# Nanobody design against a ribonuclease HI family protein

Target, a ribonuclease HI family protein from a Nitrososphaeria archaeon: MQTNHGTQELSEVEIYVDGASRGNPGPAGIGVVLKFDSKTICFKKFIGNKTNNEAEYLALLEGLKLAIGINAKKVKVFSDSELIIKQLKGEFSVKETRLSKLYSKVKELERLLNIEYFYIPRESNKLADELANEAIDEGR

Starting nanobody, numbered sequentially along the chain: QVQLQESGGGLVQAGGSLRLSCAASGSDVSTNIVTWYRQAPGKQREWVATMLPGGIIVYASSVEGRFTLSRDNAKNTVYLQMNSLKPEDTAVYYCNLLDGVPAYWGQGTQVTVSS

The predicted pose of the binder on its target:
Amino acid sequence: MQTNHGTQELSEVEIYVDGASRGNPGPAGIGVVLKFDSKTICFKKFIGNKTNNEAEYLALLEGLKLAIGINAKKVKVFSDSELIIKQLKGEFSVKETRLSKLYSKVKELERLLNIEYFYIPRESNKLADELANEAIDEGR
Amino acid sequence: QVQLQESGGGLVQAGGSLRLSCAASGSDVSTNIVTWYRQAPGKQREWVATMLPGGIIVYASSVEGRFTLSRDNAKNTVYLQMNSLKPEDTAVYYCNLLDGVPAYWGQGTQVTVSS
Repeated sequence: MQTNHGTQELSEVEIYVDGASRGNPGPAGIGVVLKFDSKTICFKKFIGNKTNNEAEYLALLEGLKLAIGINAKKVKVFSDSELIIKQLKGEFSVKETRLSKLYSKVKELERLLNIEYFYIPRESNKLADELANEAIDEGR
Repeated sequence: QVQLQESGGGLVQAGGSLRLSCAASGSDVSTNIVTWYRQAPGKQREWVATMLPGGIIVYASSVEGRFTLSRDNAKNTVYLQMNSLKPEDTAVYYCNLLDGVPAYWGQGTQVTVSS
């Protein structure tokens, strides 16, 4: 009998995100690493002049959009920004206007995904960090 | 204000080919995520293929090797080339653009594959 033809559902996607800025604000970049089904997709983007916290939120926002794009249902998010992890878990408030706007956009995307957030040390986020810095070095 | 217009659907014999188009206005296909879904009568909506920013493409296993996504940035249009069509590919095909939340949807285009 026919089974799941044309129905592909990823049970879990891991995303590693990092934002980098050369100054606060300064030239900034984001790195995203998606891992699913033994595959790895790397994404980087120059984001212009941003603060470090803005870059961290923009990296997360892009990571969640990419997860939606590959039809993810459950997502584990890894970030080396303790601040944004605590803010997204509801442990810290978001008062700064630019960050509050980005926070709200992330919350909108959360309604489409089942997300768990994890803080990790920078040493465990090397690939995302390299991608973010490469984006700044390339200026694009 | 973002609008998506699908076209290119029709009736085709098994083994044939069709090319679907998703023309966007109000948002750029090159910097956003564009996804094709399909829905057959009585079935749940099924993911078909996605073009990510930077041109990375991911396909559902049921269509990989037969369907190809491409993009024309000057026309702000994404194409789904469907080859080696099977009756099981019969569905309404929908284009989706994720610029923010909520995503934008086209009206759909019917593809019917006869044996």

All structures and changes in binding described here are predicted, not measured.

## 1. G54Q and V101T

The binder's Gly54, in CDR2, has no stable contact, while Val101, in CDR3, rests against the target's Glu108 and Leu109. Relative to the start, G54Q with V101T is predicted to favor complex formation, and both are kept.

Gln54 lies against target Phe43 and hydrogen-bonds to the Lys44 backbone, while Thr101 hydrogen-bonds to Glu108. As the pose shifts, binder Val58 reaches target Phe36 and binder Asp99 loses its backbone bond to target Lys65. The new hydrogen bonds plausibly help, but neither substitution can claim the credit alone.

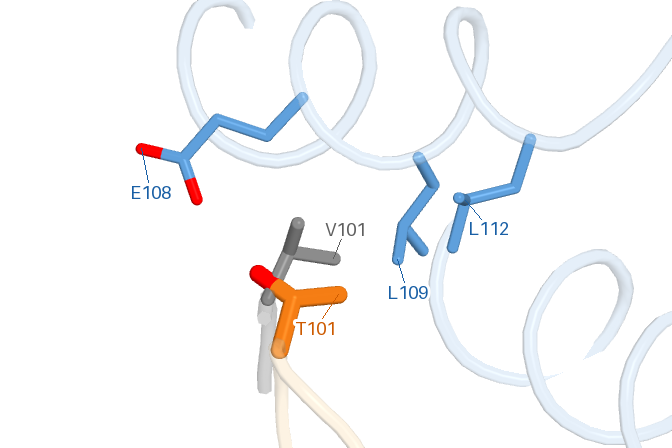
V101T beside Glu108, Leu109 and Leu112, with the old side chain gray, the new one orange and target residues blue. These views use one predicted model apiece and draw its polar contacts as dashes; only those that persist from model to model count as bonds in the text.

## 2. L52F

Leu52 in CDR2 sits against the target's helical Leu66 and Ile70. The thing to know about L52F is that it weakens the predicted interaction.

Phenylalanine touches the same residues, but the pose moves. Binder Trp47 gains target Phe36, while binder Pro53 leaves target Phe43 and Gln54 loses its hydrogen bond. The ring probably takes up enough room to displace the loop.

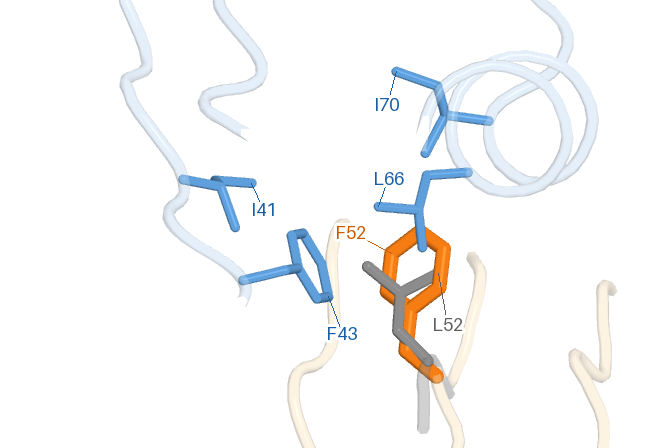
L52F with target Ile41, Phe43, Leu66 and Ile70.

## 3. T50I

Thr50 in CDR2 lies against target Gly69 and hydrogen-bonds to its backbone. When it comes to T50I, predicted binding gets much worse.

No reliable pose emerges. Isoleucine is larger and has no hydroxyl, so it likely crowds the glycine while giving up the bond.

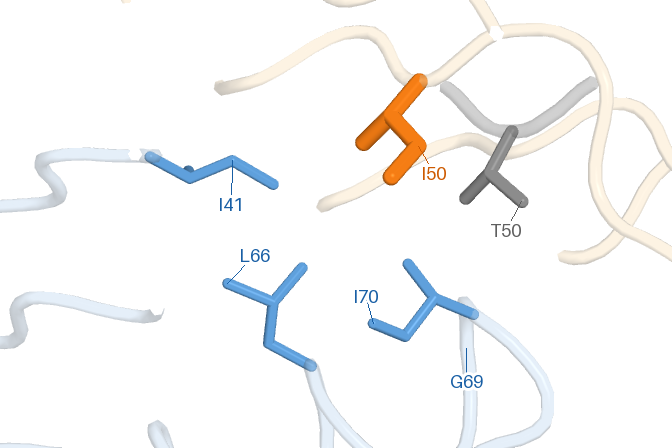
T50I with target Ile41, Leu66, Gly69 and Ile70.

## 4. T50L and T101Y

These binder threonines hydrogen-bond to the target's Gly69 and Glu108, respectively. Relative to the best design so far, T50L with T101Y is predicted to strongly disfavor complex formation.

The mutant cannot be placed with confidence. Leucine, like isoleucine, lacks the hydroxyl, which might suffice to explain this, so the tyrosine cannot be judged separately.

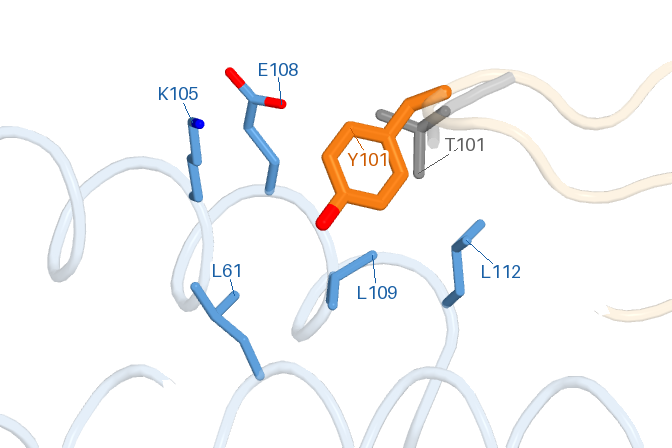
T101Y laid onto the earlier design's pose, with target Leu61, Lys105, Glu108, Leu109 and Leu112.

## 5. I33F and Q54L

Ile33 in CDR1 rests on target Lys65 and Leu66, and binder Gln54 engages target Phe43 and the Lys44 backbone. Together, I33F and Q54L greatly weaken the modelled interaction.

There is no dependable pose to inspect. The ring may be too bulky against the helix, and leucine cannot make glutamine's hydrogen bond. Either could be responsible.

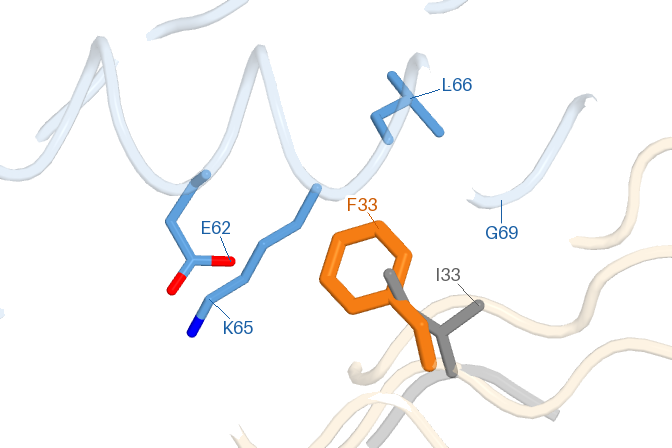
I33F with target Glu62, Lys65, Leu66 and Gly69.

## 6. I33T

Here Ile33, the binder's contact with target Lys65 and Leu66, changes alone. With I33T, predicted binding gets worse.

Threonine gives up that packing and only grazes target Gly69. It is similarly branched but shorter and more polar, so isoleucine's nonpolar reach probably matters.

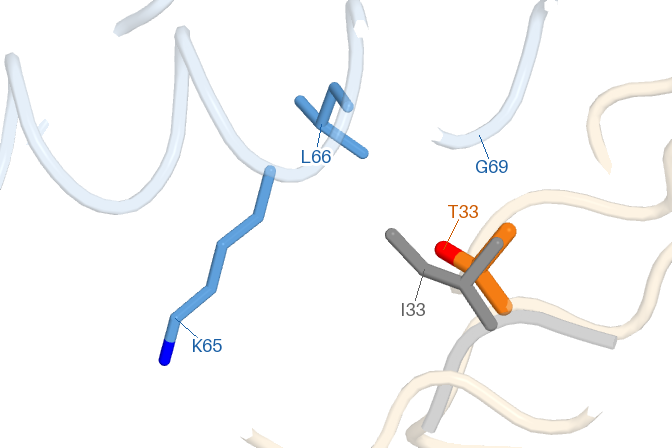
I33T with target Lys65, Leu66 and Gly69.

## 7. L52G

This substitution removes the binder side chain covering target Leu66 and Ile70. Against the best design so far, L52G is predicted to disfavor complex formation strongly.

Glycine holds no lasting contact, and the pose shifts, bringing binder Thr50 against target Ile70. Taken with L52F, this suggests a hydrophobic patch that needs filling by something about leucine's size.

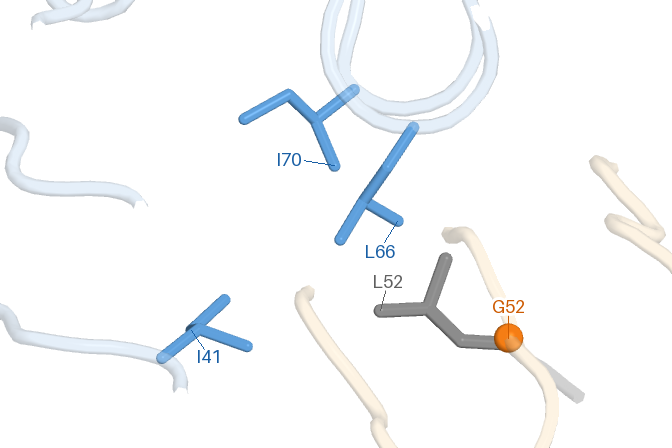
L52G with target Ile41, Leu66 and Ile70.

## 8. Q54I

The binder's Gln54 lies on target Phe43 and bonds to the strand backbone at Lys44. The main point about Q54I is that it greatly weakens the predicted interaction.

Isoleucine still meets Phe43, but the hydrogen bond is gone and the pose changes. Packing alone appears insufficient beside a strand whose backbone offers a polar partner.

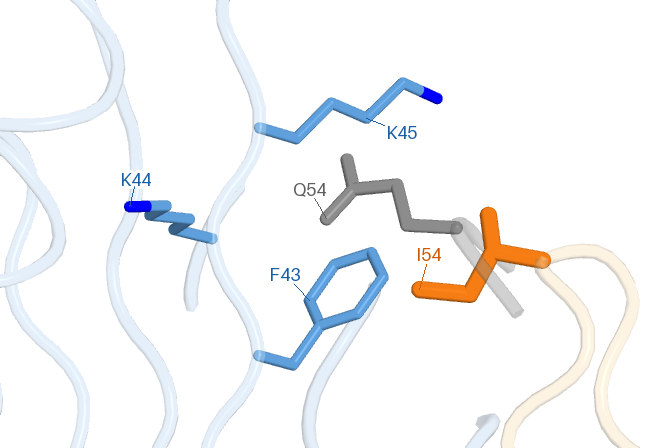
Q54I with target Phe43, Lys44 and Lys45.

## 9. T50D

Binder Thr50 both touches target Gly69 and bonds to its backbone. As for T50D, binding is expected to get much worse.

No trustworthy pose is found, so polarity alone does not seem to be enough. Aspartate normally cannot donate a hydrogen bond, and its charge would be costly to bury. All the replacements tried here lack threonine's small, neutral hydroxyl.

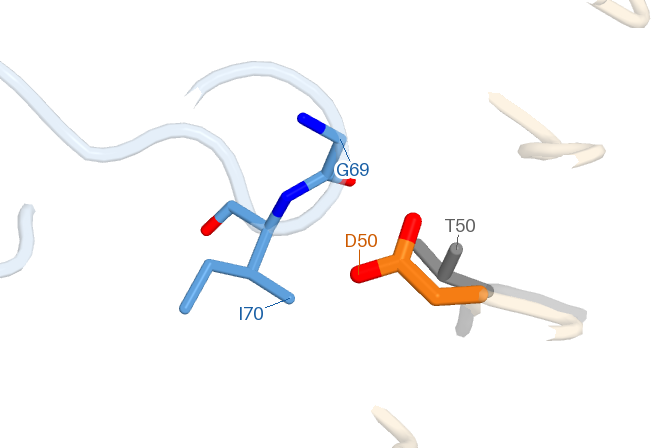
T50D with target Gly69 and Ile70.

## 10. V58I

Val58 in CDR2 nestles against target Phe36 and Ile70. Relative to the best design so far, V58I is predicted to disfavor complex formation.

Isoleucine keeps those neighbors and adds target Ile41, so the contacts do not explain the loss. A tight fit is one possibility.

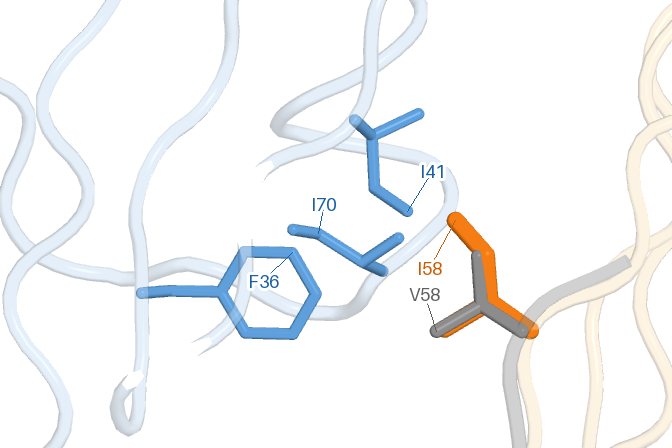
V58I with target Phe36, Ile41 and Ile70.

## 11. Y59W

Tyr59 in CDR2 has no persistent contact with the target. Y59W leaves the predicted interaction about the same, and it is not kept.

Tryptophan also finds no partner, which probably explains the tolerance, although the pose shifts and binder Val58 lets go of target Phe36.

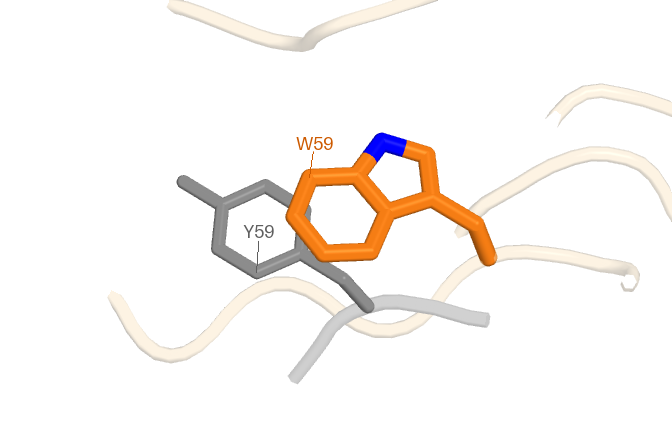
Y59W, with no target residue close enough to draw.

## 12. P102K

Pro102 in CDR3 makes no regular contact with the target. With P102K, predicted binding gets better, and the lysine is carried forward.

Lysine has no steady contact either, but neighboring Thr101 now packs against target Lys105 and Glu108. The effect may be indirect, with the loop settling better once proline's constraint is lifted. Attraction to Glu108 is conceivable, though no salt bridge appears.

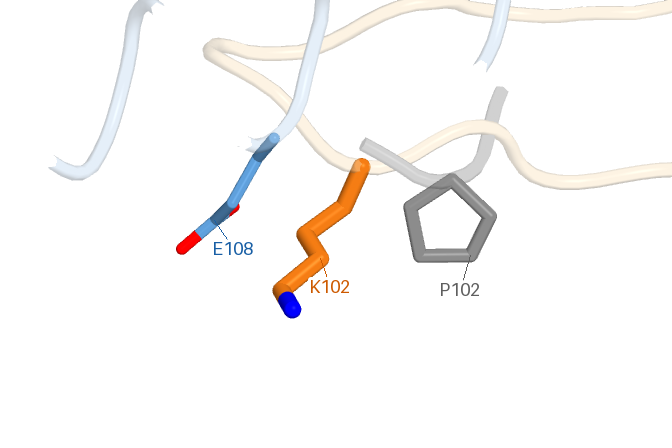
P102K with target Glu108.

## 13. P53D and T101S

Pro53 in CDR2 rests on target Phe43, while binder Thr101 packs against target Lys105, Glu108 and Leu109 and hydrogen-bonds to Glu108. Compared with the best design so far, P53D with T101S is predicted to strongly disfavor complex formation.

Asp53 trades Phe43 for a salt bridge to target Lys45, but sits near the like-charged Glu62. Ser101 keeps only the hydrogen bond. In the shifted pose, binder Leu52 and Val58 leave target Ile70, while Trp47 and Val58 gain target Phe36 and Ile41, respectively. Repulsion and lost packing may both contribute, and their effects cannot be separated.

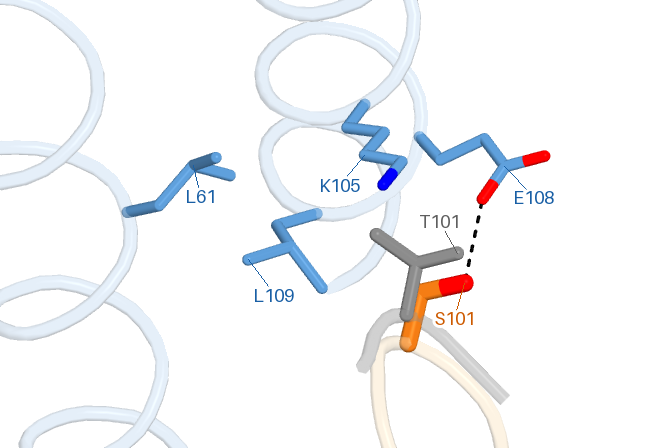
T101S with target Leu61, Lys105, Glu108 and Leu109.

## 14. Q54I and L98M

Binder Gln54 holds target Phe43 and the Lys44 backbone, and Leu98 in CDR3 lies against target Lys65 and Ile68. This pair of substitutions greatly weakens the modelled interaction.

Met98 keeps leucine's contacts, whereas Ile54 again lacks the hydrogen bond, and binder Leu52 loses target Ile70. Q54I was already very costly alone, so it is the likelier cause, and methionine's effect stays unknown.

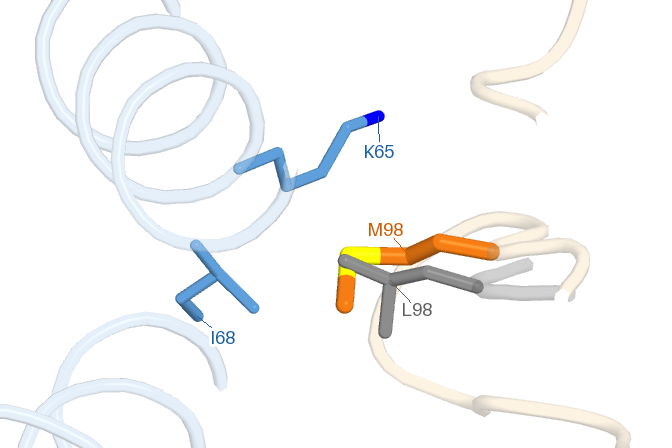
L98M with target Lys65 and Ile68.

## 15. T101Q

Binder Thr101 combines packing on the target's Lys105, Glu108 and Leu109 with a hydrogen bond to Glu108. When it comes to T101Q, predicted binding gets much worse.

Glutamine retains the packing but loses the bond. Threonine's compact shape probably lets it supply both, whereas valine and glutamine only pack and serine only bonds.

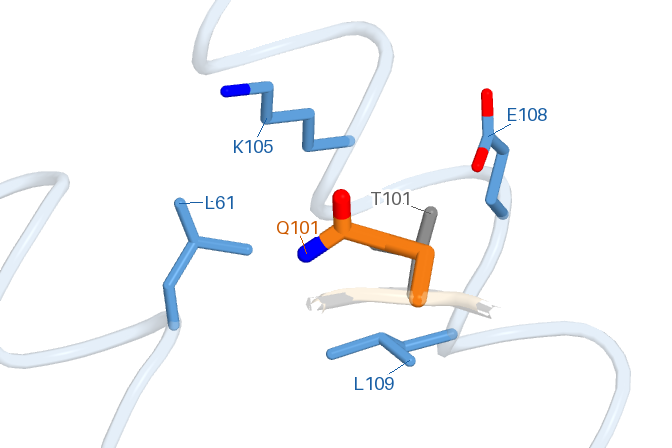
T101Q with target Leu61, Lys105, Glu108 and Leu109.

## 16. A103I

Ala103 in CDR3 has no stable target contact. Relative to the best design so far, A103I is predicted to favor complex formation, and it is kept.

Isoleucine brushes target Ile68 and Leu112, and binder Pro53 gains target Leu66. Extra nonpolar coverage may help, though such light contacts explain the gain only in part.

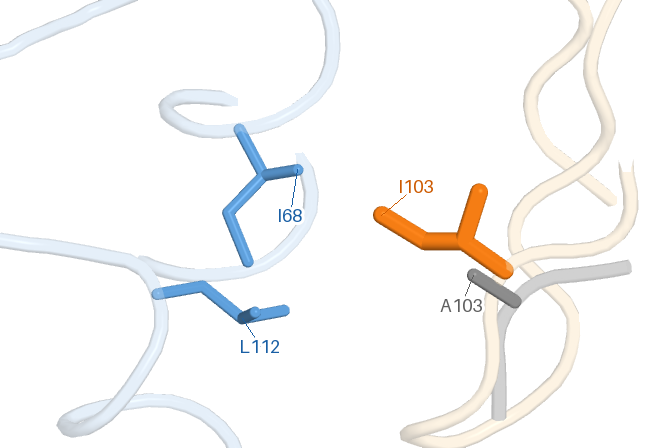
A103I with target Ile68 and Leu112.

## 17. I103N

The binder's new Ile103 lightly touches target Ile68 and Leu112. The thing to know about I103N is that it weakens the predicted interaction.

Asparagine merely skims Leu112, and binder Pro53 loses target Leu66 again. A polar amide probably suits this hydrophobic edge less well.

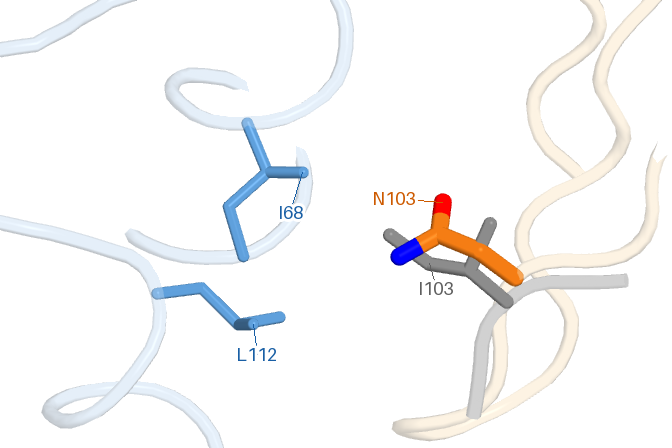
I103N with target Ile68 and Leu112.

## What this target wants

The best design overall is mutant 16, carrying G54Q, V101T, P102K and A103I. It is predicted to bind far better than the start, with a confidently modelled interface.

Final sequence: QVQLQESGGGLVQAGGSLRLSCAASGSDVSTNIVTWYRQAPGKQREWVATMLPQGIIVYASSVEGRFTLSRDNAKNTVYLQMNSLKPEDTAVYYCNLLDGTKIYWGQGTQVTVSS

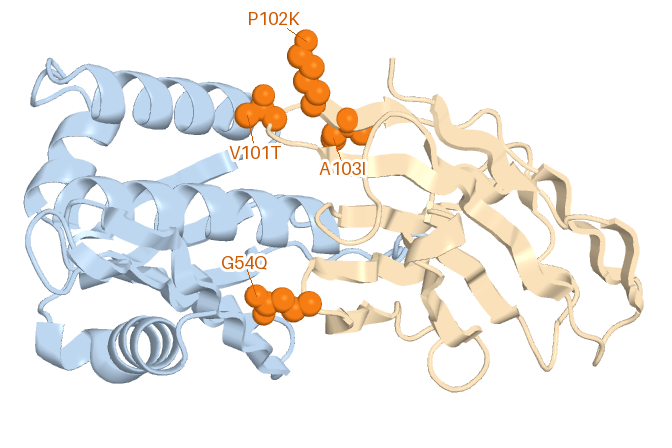
The final complex, with the target pale blue, the binder pale orange and side chains that differ from the start as orange spheres.

The predictions favor well-placed hydrogen bonds amid closely fitted nonpolar packing. On the binder, that means Thr50 for the target's Gly69 backbone, Gln54 for its Lys44 backbone and Thr101 for Glu108. Around them, medium aliphatic side chains do best: Ile33 on target Lys65 and Leu66, Leu52 on Leu66 and Ile70, and Val58 on Phe36 and Ile70. Lysine is preferred to proline at binder position 102, perhaps indirectly, and isoleucine to alanine or asparagine at 103.

Binder Pro53 and Leu98 add packing but are never changed alone. Also in the final model, and untested, are binder Ile56 on target Ile41, Trp47 on Ile70 and Asn71, Tyr37 hydrogen-bonded to Asn71, and Glu64 salt-bridged to Lys39.

The predictions argue against losing the hydrogen bonds at binder positions 50, 54 and 101, placing aspartate at 50, shrinking 33 or 52, and enlarging 52 or 58.